The target is a bacterial phage-related protein: MFIELPRPLYWEGSSKKDFQAFPLAVQKHLGMCLFIVQSGRRPAASKPWHGLGSGVFELVDDHRGNTFRAVYLVRIGNGVHVLHAFQKKSKSGISTPRPDIALITRRLKQVQARYGPHKRQS

The starting nanobody, numbered sequentially rather than by an antibody scheme: QLQLVESGGGLVQAGGSLRLSCTASGSVSSMGWFRQGPGKEREFVASITLFFGITYYVDSVKGRFTISRDNAKNTLYLQMNSLKSEDTAVYYCAAKSTKPGDPSQHWGKGTRVTVSS

Structure prediction before any mutation:
Amino acid sequence: MFIELPRPLYWEGSSKKDFQAFPLAVQKHLGMCLFIVQSGRRPAASKPWHGLGSGVFELVDDHRGNTFRAVYLVRIGNGVHVLHAFQKKSKSGISTPRPDIALITRRLKQVQARYGPHKRQS
Amino acid sequence: QLQLVESGGGLVQAGGSLRLSCTASGSVSSMGWFRQGPGKEREFVASITLFFGITYYVDSVKGRFTISRDNAKNTLYLQMNSLKSEDTAVYYCAAKSTKPGDPSQHWGKGTRVTVSS
């Protein structure tokens, strides 16, 4: 079995800039998690993202009373697509804010449209 | 199409050093070095991710080899120190493109490193 390089990491929309706005410690932790995902494994910080089909996950980092999240997609295009990076304030409800859900959903559809239905089976 | 050109191979005595280079023709998401010794299968040596700069090494080279890059020159380096005869191989540069829809691993043609006792 060949050993391959980590899978490509693709940033959708403003997700790269949004990720880079996180505290440096959060970027280092979630960056290592994304490397693990690129290597074909699932990091401990990863949770399935429900309601958008299989292959959508979130990374979570609780840092100084705030929750930082990076939502990513695997199984399309043989790469890792970061769909959204955002902070959930500590006093927010337990659910993800509706604007963040809408953005994740829109960017998922954009990735799906880019590859077409037959490429999603790879 | 992404193209990769290696250089820097040669003949060196055990304990010596060499620096390999690999220049990419386009934007890359990750790069790395593999090697194939005489009568052996191609094996992983080291890799680096371009956005986070995360490096990984096979255990047999850890502490002796350093992977790095020069973003301005789009060039990957492998600094090889304390070379051993078992490091004798053709060294191949590999990369993954940043182009969505191109998930394949691209290869250079290789550069030969011979470590004499």

All structures and outcomes here are computed predictions, with no experiment behind them.

## Mutant 1

Is binding lost with leucine in place of both Gly32 and Pro103 of the binder?

Yes, predicted binding declines, and the starting design remains the parent. Gly32 only grazes target Leu5, whereas Leu32 presses against target Pro6. Binder Ser30 loses its hydrogen bond to that proline's backbone and binder Thr49 loses its packing there, which suggests crowding. Leu103 rests on target Asn78 as the proline does. Neither edit can be blamed alone.

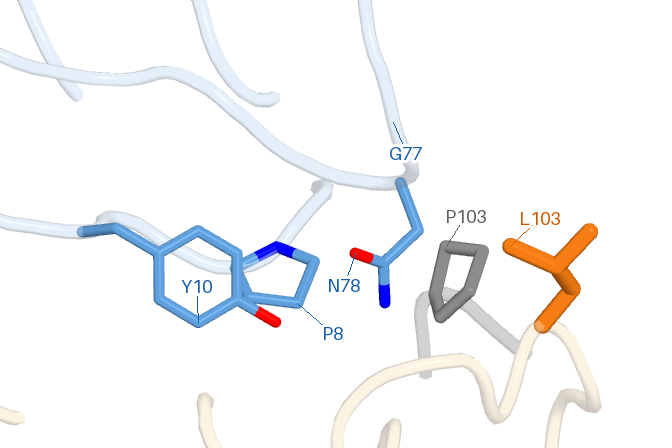
Leucine in place of binder Pro103, with the old side chain gray, the new one orange, and target Pro8, Tyr10, Gly77 and Asn78 blue. Throughout, dashed lines are the polar contacts of just the one model drawn; some don't hold up in repeat predictions, and the text doesn't count them.

## Mutant 2

Is binding preserved, improved or reduced with tryptophan in place of binder Tyr56 and arginine in place of Ser97?

It is predicted to be roughly preserved, and the parent stays. Tyr56 brushes target Phe35, while Trp56 finds no lasting partner. Arg97, like the serine, only skims target Pro8 and Tyr10. Neither larger side chain adds a firm contact.

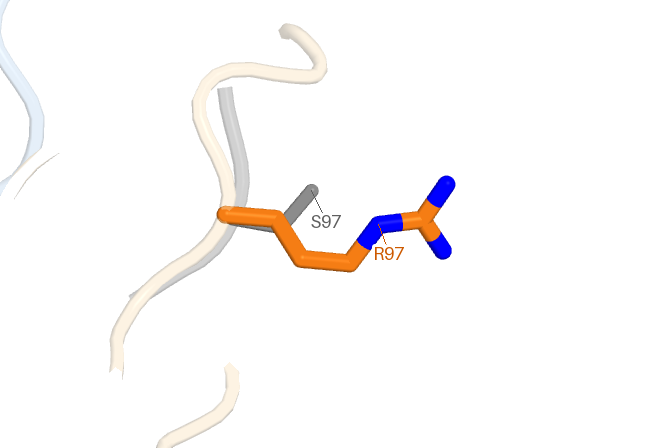
Arginine in place of binder Ser97, with no target residue near enough to draw.

## Mutant 3

Do leucine in place of binder Phe51 and tryptophan in place of Ala95 undermine what the parent does well?

Yes, they severely undermine predicted binding, and both are dropped. In the parent, Phe51 lies against target Trp11, Lys16, Phe19 and Gln20, and Ala95 just reaches target Leu5. The mutant cannot be placed reliably on the target, so there are no new contacts to explain the fall.

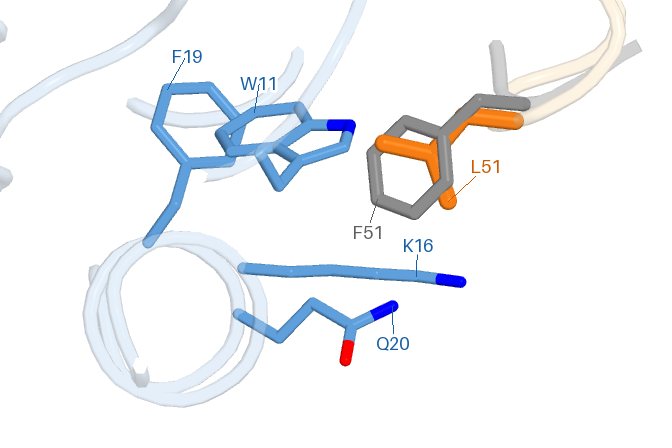
Leucine in place of binder Phe51, with target Trp11, Lys16, Phe19 and Gln20.

## Mutant 4

How would histidine in place of binder Gly32 and leucine in place of Ile54 change engagement with the target?

They leave modelled engagement about the same and are not kept. His32 packs against target Leu5 and Pro6, where glycine offers little, but binder Ser30 and Thr49 again lose their hold on Pro6. Leu54 keeps isoleucine's contact with target Met32 and trades Phe35 for Gly31. Gains elsewhere, including a backbone hydrogen bond from binder Thr98 to target Tyr10, may offset the losses.

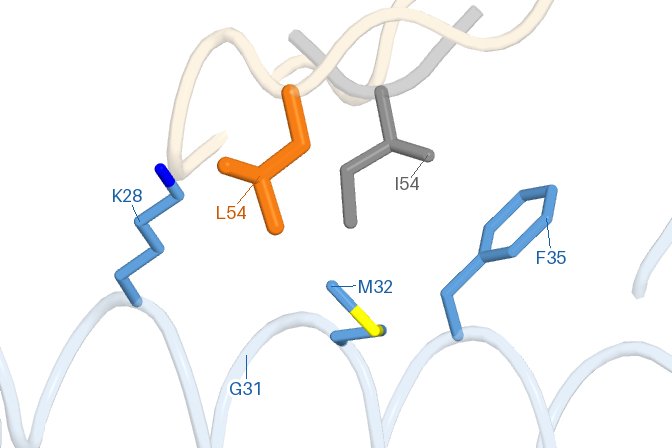
Leucine in place of binder Ile54, with target Lys28, Gly31, Met32 and Phe35.

## Mutant 5

Is it bad news for binding to put histidine in place of binder Phe52, arginine in place of Lys96 and tyrosine in place of Asp102?

Yes, predicted binding suffers, so the parent stands. Phe52 fills a largely nonpolar patch of target Leu9, Trp11, Phe19, Gly31 and Leu34. His52 gains hydrogen bonds to target Gln38 and the Gly31 backbone but leaves Leu9, Trp11 and Phe19. Arg96 retains the salt bridge to target Glu4 and adds bonds to the Leu5 and Pro6 backbone, while Tyr102 scarcely meets target Asn78. The lost nonpolar packing may outweigh the new bonds, though no edit is isolated.

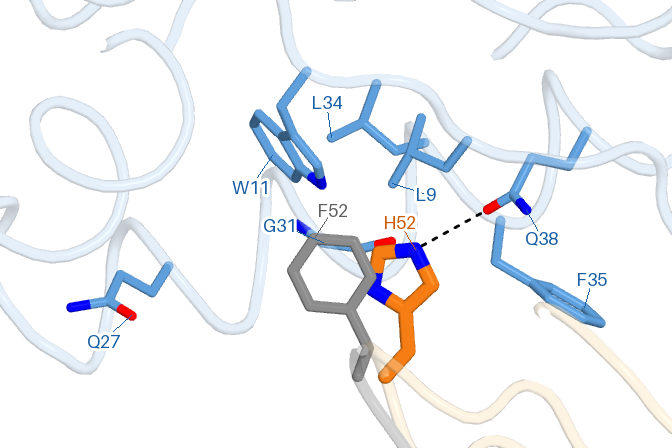
Histidine in place of binder Phe52, with target Leu9, Trp11, Gln27, Gly31, Leu34, Phe35 and Gln38.

## Mutant 6

What do leucine in place of binder Pro103 and phenylalanine in place of Gln105 do to the strength of the complex?

They are predicted to weaken it greatly and are discarded. In the parent, Pro103 touches target Asn78, and Gln105 lies along target Glu4 and Leu5, hydrogen-bonding to the Leu5 backbone. A phenylalanine side chain cannot make that bond, but without a dependable model of the mutant complex, this cause is only a guess.

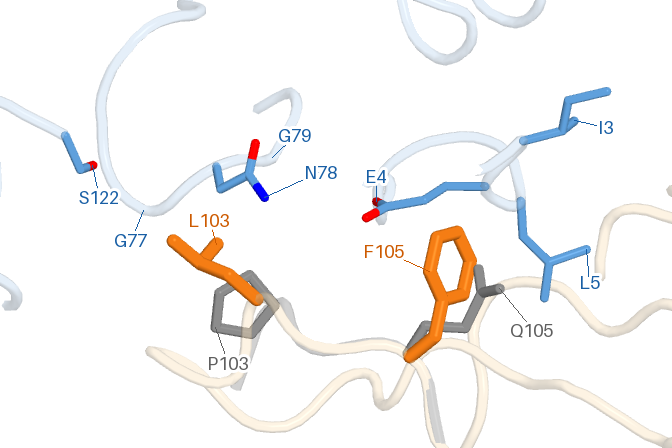
Phenylalanine in place of binder Gln105 and leucine in place of Pro103, overlaid on the parent's pose, with target Ile3, Glu4, Leu5 and Asn78.

## Mutant 7

Is binding lost with aspartate in place of binder Phe51 and tyrosine in place of Pro100?

No, predicted binding improves, and this mutant becomes the parent. Asp51 gives up the ring's contacts with target Phe19 and Gln20, but it meets Leu9, hydrogen-bonds to Trp11 and forms a salt bridge with Lys16. Where Pro100 touches only target Tyr10, Tyr100 also reaches Glu12, His81, Arg114 and Tyr115, with hydrogen bonds to Glu12, His81 and Arg114. Both edits appear to supply polar partners that the old side chains lack, and either could drive the gain.

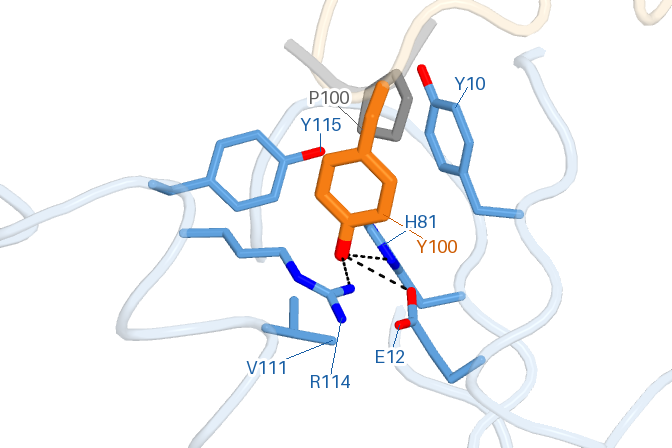
Tyrosine in place of binder Pro100, with target Tyr10, Glu12, His81, Val111, Arg114 and Tyr115.

## Mutant 8

Is binding preserved, improved or reduced with threonine in place of binder Asp51 and arginine in place of Gly101?

Computed binding is reduced, and the parent is retained. Thr51 only grazes target Leu9, losing the salt bridge to Lys16 and the hydrogen bond to Trp11. Gly101 sits at the edge of target Tyr10 and Tyr115, and Arg101 settles on nothing. This fits a role for the negative charge at position 51, although the arginine may also cost something.

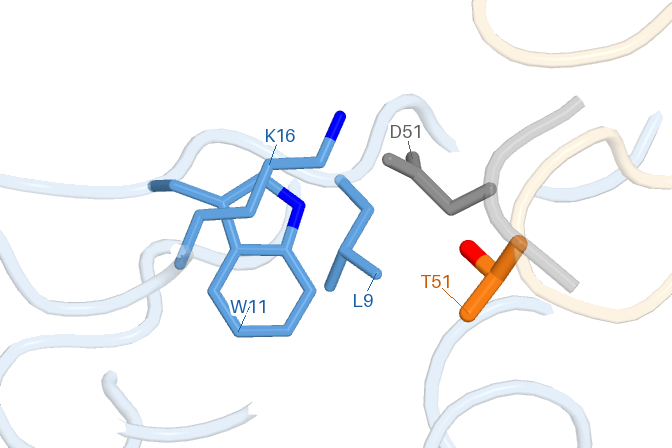
Threonine in place of binder Asp51, with target Leu9, Trp11 and Lys16.

## Mutant 9

Do asparagine in place of binder Thr49 and glutamate in place of Pro103 undermine the parent's hold on the target?

Yes, its predicted hold weakens, and the pair is set aside. Asn49 stays on target Phe35 and hydrogen-bonds to Gln38, but lacks threonine's packing against Pro6. Glu103 keeps the contact with target Asn78, bonds to its backbone and also touches Gly77. The added bonds may not repay the loss at Pro6.

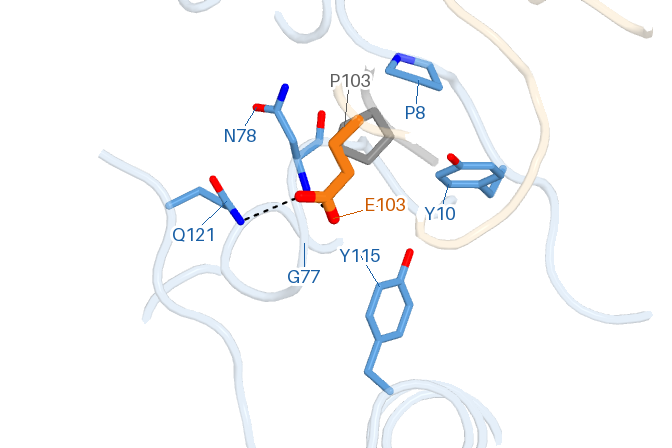
Glutamate in place of binder Pro103, with target Pro8, Tyr10, Gly77, Asn78, Tyr115 and Gln121.

## Mutant 10

How would arginine in place of both Lys96 and Lys99, with asparagine in place of Ser104, change the binder's engagement?

Expected engagement is essentially unchanged, so the parent carries on. Arg96 preserves the salt bridge to target Glu4 and bonds to the Leu5 backbone, but leaves Pro8 and brings its positive charge near Arg7. Arg99 keeps a backbone hydrogen bond to target Tyr10 and adds another to Asn78, while position 104 stays unengaged. Binder Tyr100 loses its bonds to target Glu12 and His81, so gains and losses plausibly cancel.

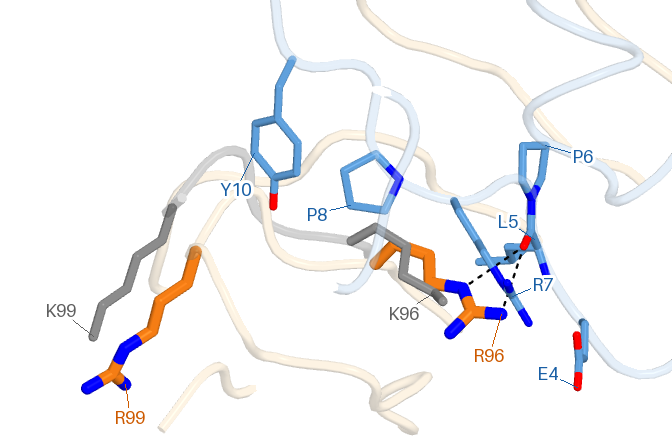
Arginine in place of binder Lys96 and Lys99, with target Glu4 through Pro8 and Tyr10.

## Mutant 11

Are tyrosine in place of binder Lys96, glycine in place of Ser97 and glutamate in place of Pro103 bad news for binding?

No, predicted binding rises, and all three pass into the new parent. Tyr96 forfeits the salt bridge to target Glu4 but lies along Leu5, Pro6, Arg7 and Pro8, where a neutral ring may suit better than a positive charge. Gly97 remains peripheral, and Glu103 rests on target Asn78 like the proline. Glu103 also appears in the unsuccessful mutant 9, so it does not ensure a gain, and the credit here cannot be divided.

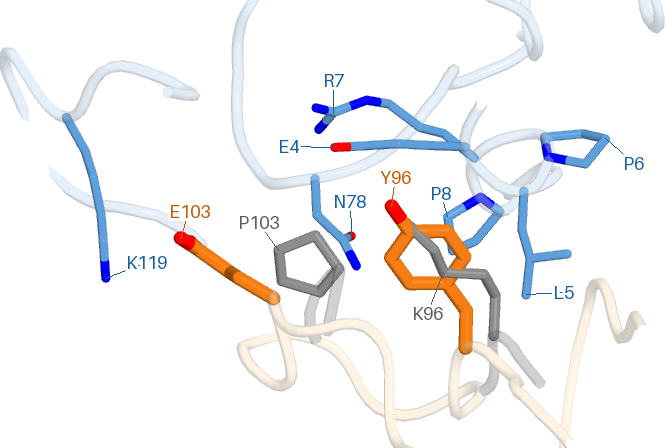
Tyrosine in place of binder Lys96 and glutamate in place of Pro103, with target Glu4 through Pro8, Asn78 and Lys119.

## Mutant 12

What do glycine in place of binder Ser30 and isoleucine in place of Tyr56 do to the strength of the complex?

They sharply weaken the modelled complex, and neither is kept. Ser30 nestles against target Pro6 and hydrogen-bonds to its backbone, whereas Gly30 merely brushes Leu5. Binder Thr49 and Tyr96 also slip off Pro6, and binder Tyr100 leaves target Tyr10. Ile56 meets target Phe35 more fully than tyrosine does, so the missing serine is the likelier cause, though an unproven one.

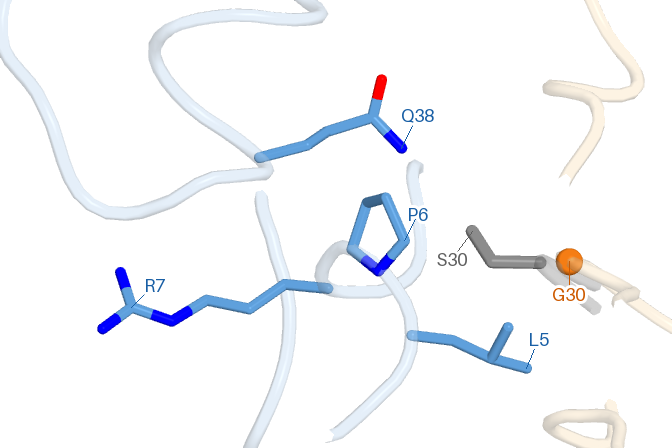
Glycine in place of binder Ser30, with target Leu5, Pro6, Arg7 and Gln38.

## Mutant 13

Is binding lost with leucine in place of binder Ile54 and phenylalanine in place of Tyr96?

Yes, predicted binding declines steeply, and the parent remains. Ile54 covers target Met32 and Phe35, and Tyr96 spans target Leu5 to Pro8, but no trustworthy arrangement emerges for their replacements. Leu54 is tolerated in mutant 4, which casts suspicion on the lost tyrosine hydroxyl, although the surrounding sequence differs.

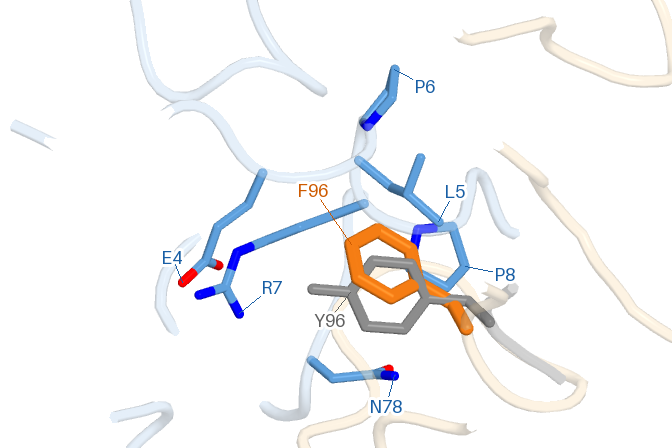
Phenylalanine in place of binder Tyr96, overlaid on the parent's pose, with target Glu4 through Pro8 and Asn78.

## Mutant 14

Is binding preserved, improved or reduced with leucine in place of both Ala95 and Gly101 of the binder?

It is predicted to be greatly reduced, and both edits are dropped. Ala95 and Gly101 make only glancing contact with target Leu5 and Tyr115, respectively, and the mutant's placement is too uncertain to interpret. Mutant 3 also enlarges position 95 and fares very poorly, hinting at limited room there.

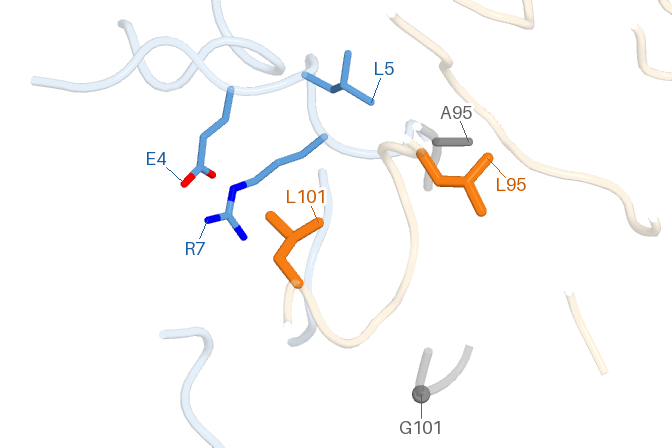
Leucine in place of binder Gly101 and Ala95, overlaid on the parent's pose, with target Glu4, Leu5 and Arg7.

## Mutant 15

Do methionine in place of binder Ser30, glycine in place of Thr98 and tryptophan in place of Tyr100 undermine the parent?

Yes, they undermine its computed binding and are not adopted. Met30 touches target Leu5 and Pro6 without serine's hydrogen bond, and binder Thr49 and Tyr96 lose Pro6. Trp100 still meets target Tyr10, Arg114 and Tyr115, but loses His81 and the bonds to Glu12 and Arg114. Position 98 skims target Tyr10 either way. Losing the hydroxyl at 30 or 100 could explain the decline.

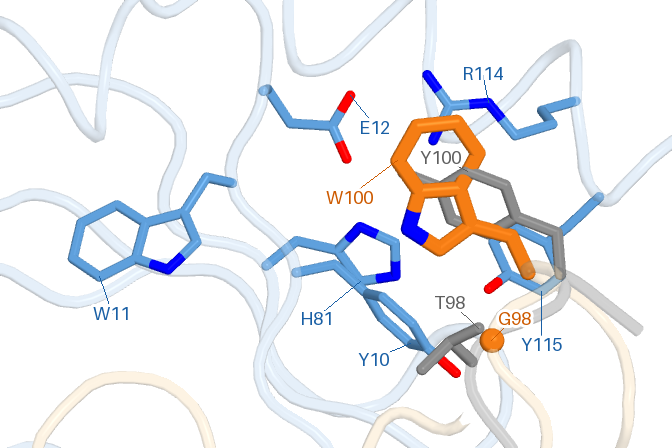
Tryptophan in place of binder Tyr100 and glycine in place of Thr98, with target Tyr10, Trp11, Glu12, His81, Arg114 and Tyr115.

## Mutant 16

How would aspartate in place of binder Gly101 and alanine in place of Ser104 change engagement with the target?

They strengthen predicted engagement, and both are carried forward. Gly101 grazes target Tyr115, while Asp101 has no persistent target contact, and neither does serine or alanine at 104. Binder Phe34 regains its packing against target Ile3, but the contacts do not really explain the gain.

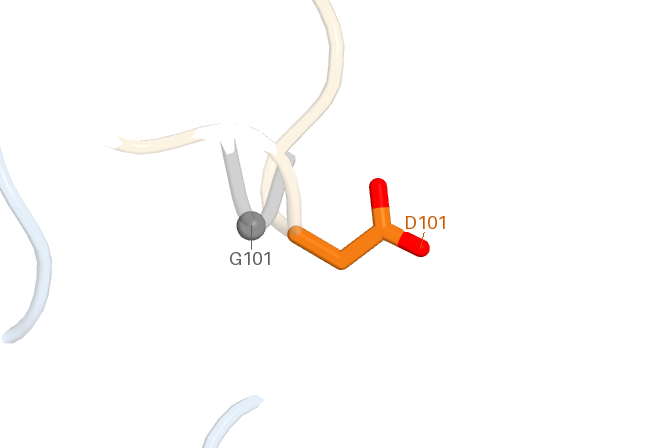
Aspartate in place of binder Gly101, with no target residue near enough to draw.

## What does this target want from a binder?

Mutant 16 is the best design, predicted to bind far better than the start: QLQLVESGGGLVQAGGSLRLSCTASGSVSSMGWFRQGPGKEREFVASITLDFGITYYVDSVKGRFTISRDNAKNTLYLQMNSLKSEDTAVYYCAAYGTKYDDEAQHWGKGTRVTVSS

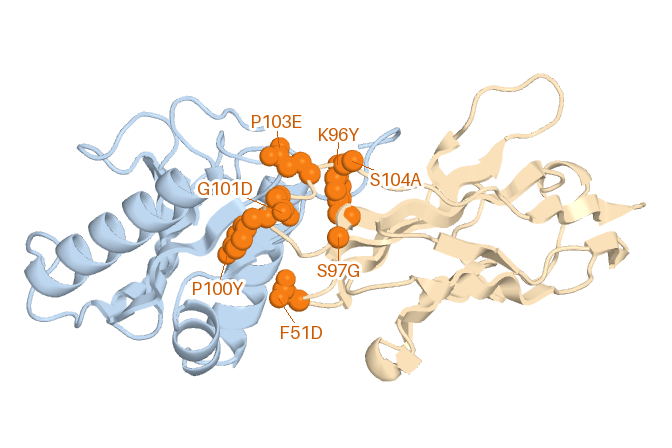
The whole final complex, with the target pale blue, the binder pale orange and the side chains that differ from the start as orange spheres.

This binder carries the edits Asp51, Tyr96, Gly97, Tyr100, Asp101, Glu103 and Ala104, none of them tested alone.

The predictions favor a close grip on the target loop from Ile3 to Pro8. Binder Ser29, Phe34, Thr49 and Ala94 supply packing, while a small hydroxyl side chain at 30, tyrosine at 96 and glutamine at 105 both pack and hydrogen-bond. Nearby, they favor aspartate at 51 facing target Trp11 and Lys16, a nonpolar ring at 52 against target Trp11, Phe19 and Leu34, and isoleucine at 54 over target Met32 and Phe35. Binder Tyr100 covers target Tyr10, Arg114 and Tyr115, and binder Glu103 sits by target Gly77 and Asn78.

The predictions disfavor mutants that enlarge binder Ala95, replace Ser30 or Gln105, remove the charge of Asp51, make position 52 polar, or lose the hydroxyl of Tyr96 or Tyr100. They also give little reward for new hydrogen bonds that come at the expense of packing on target Pro6 or Trp11.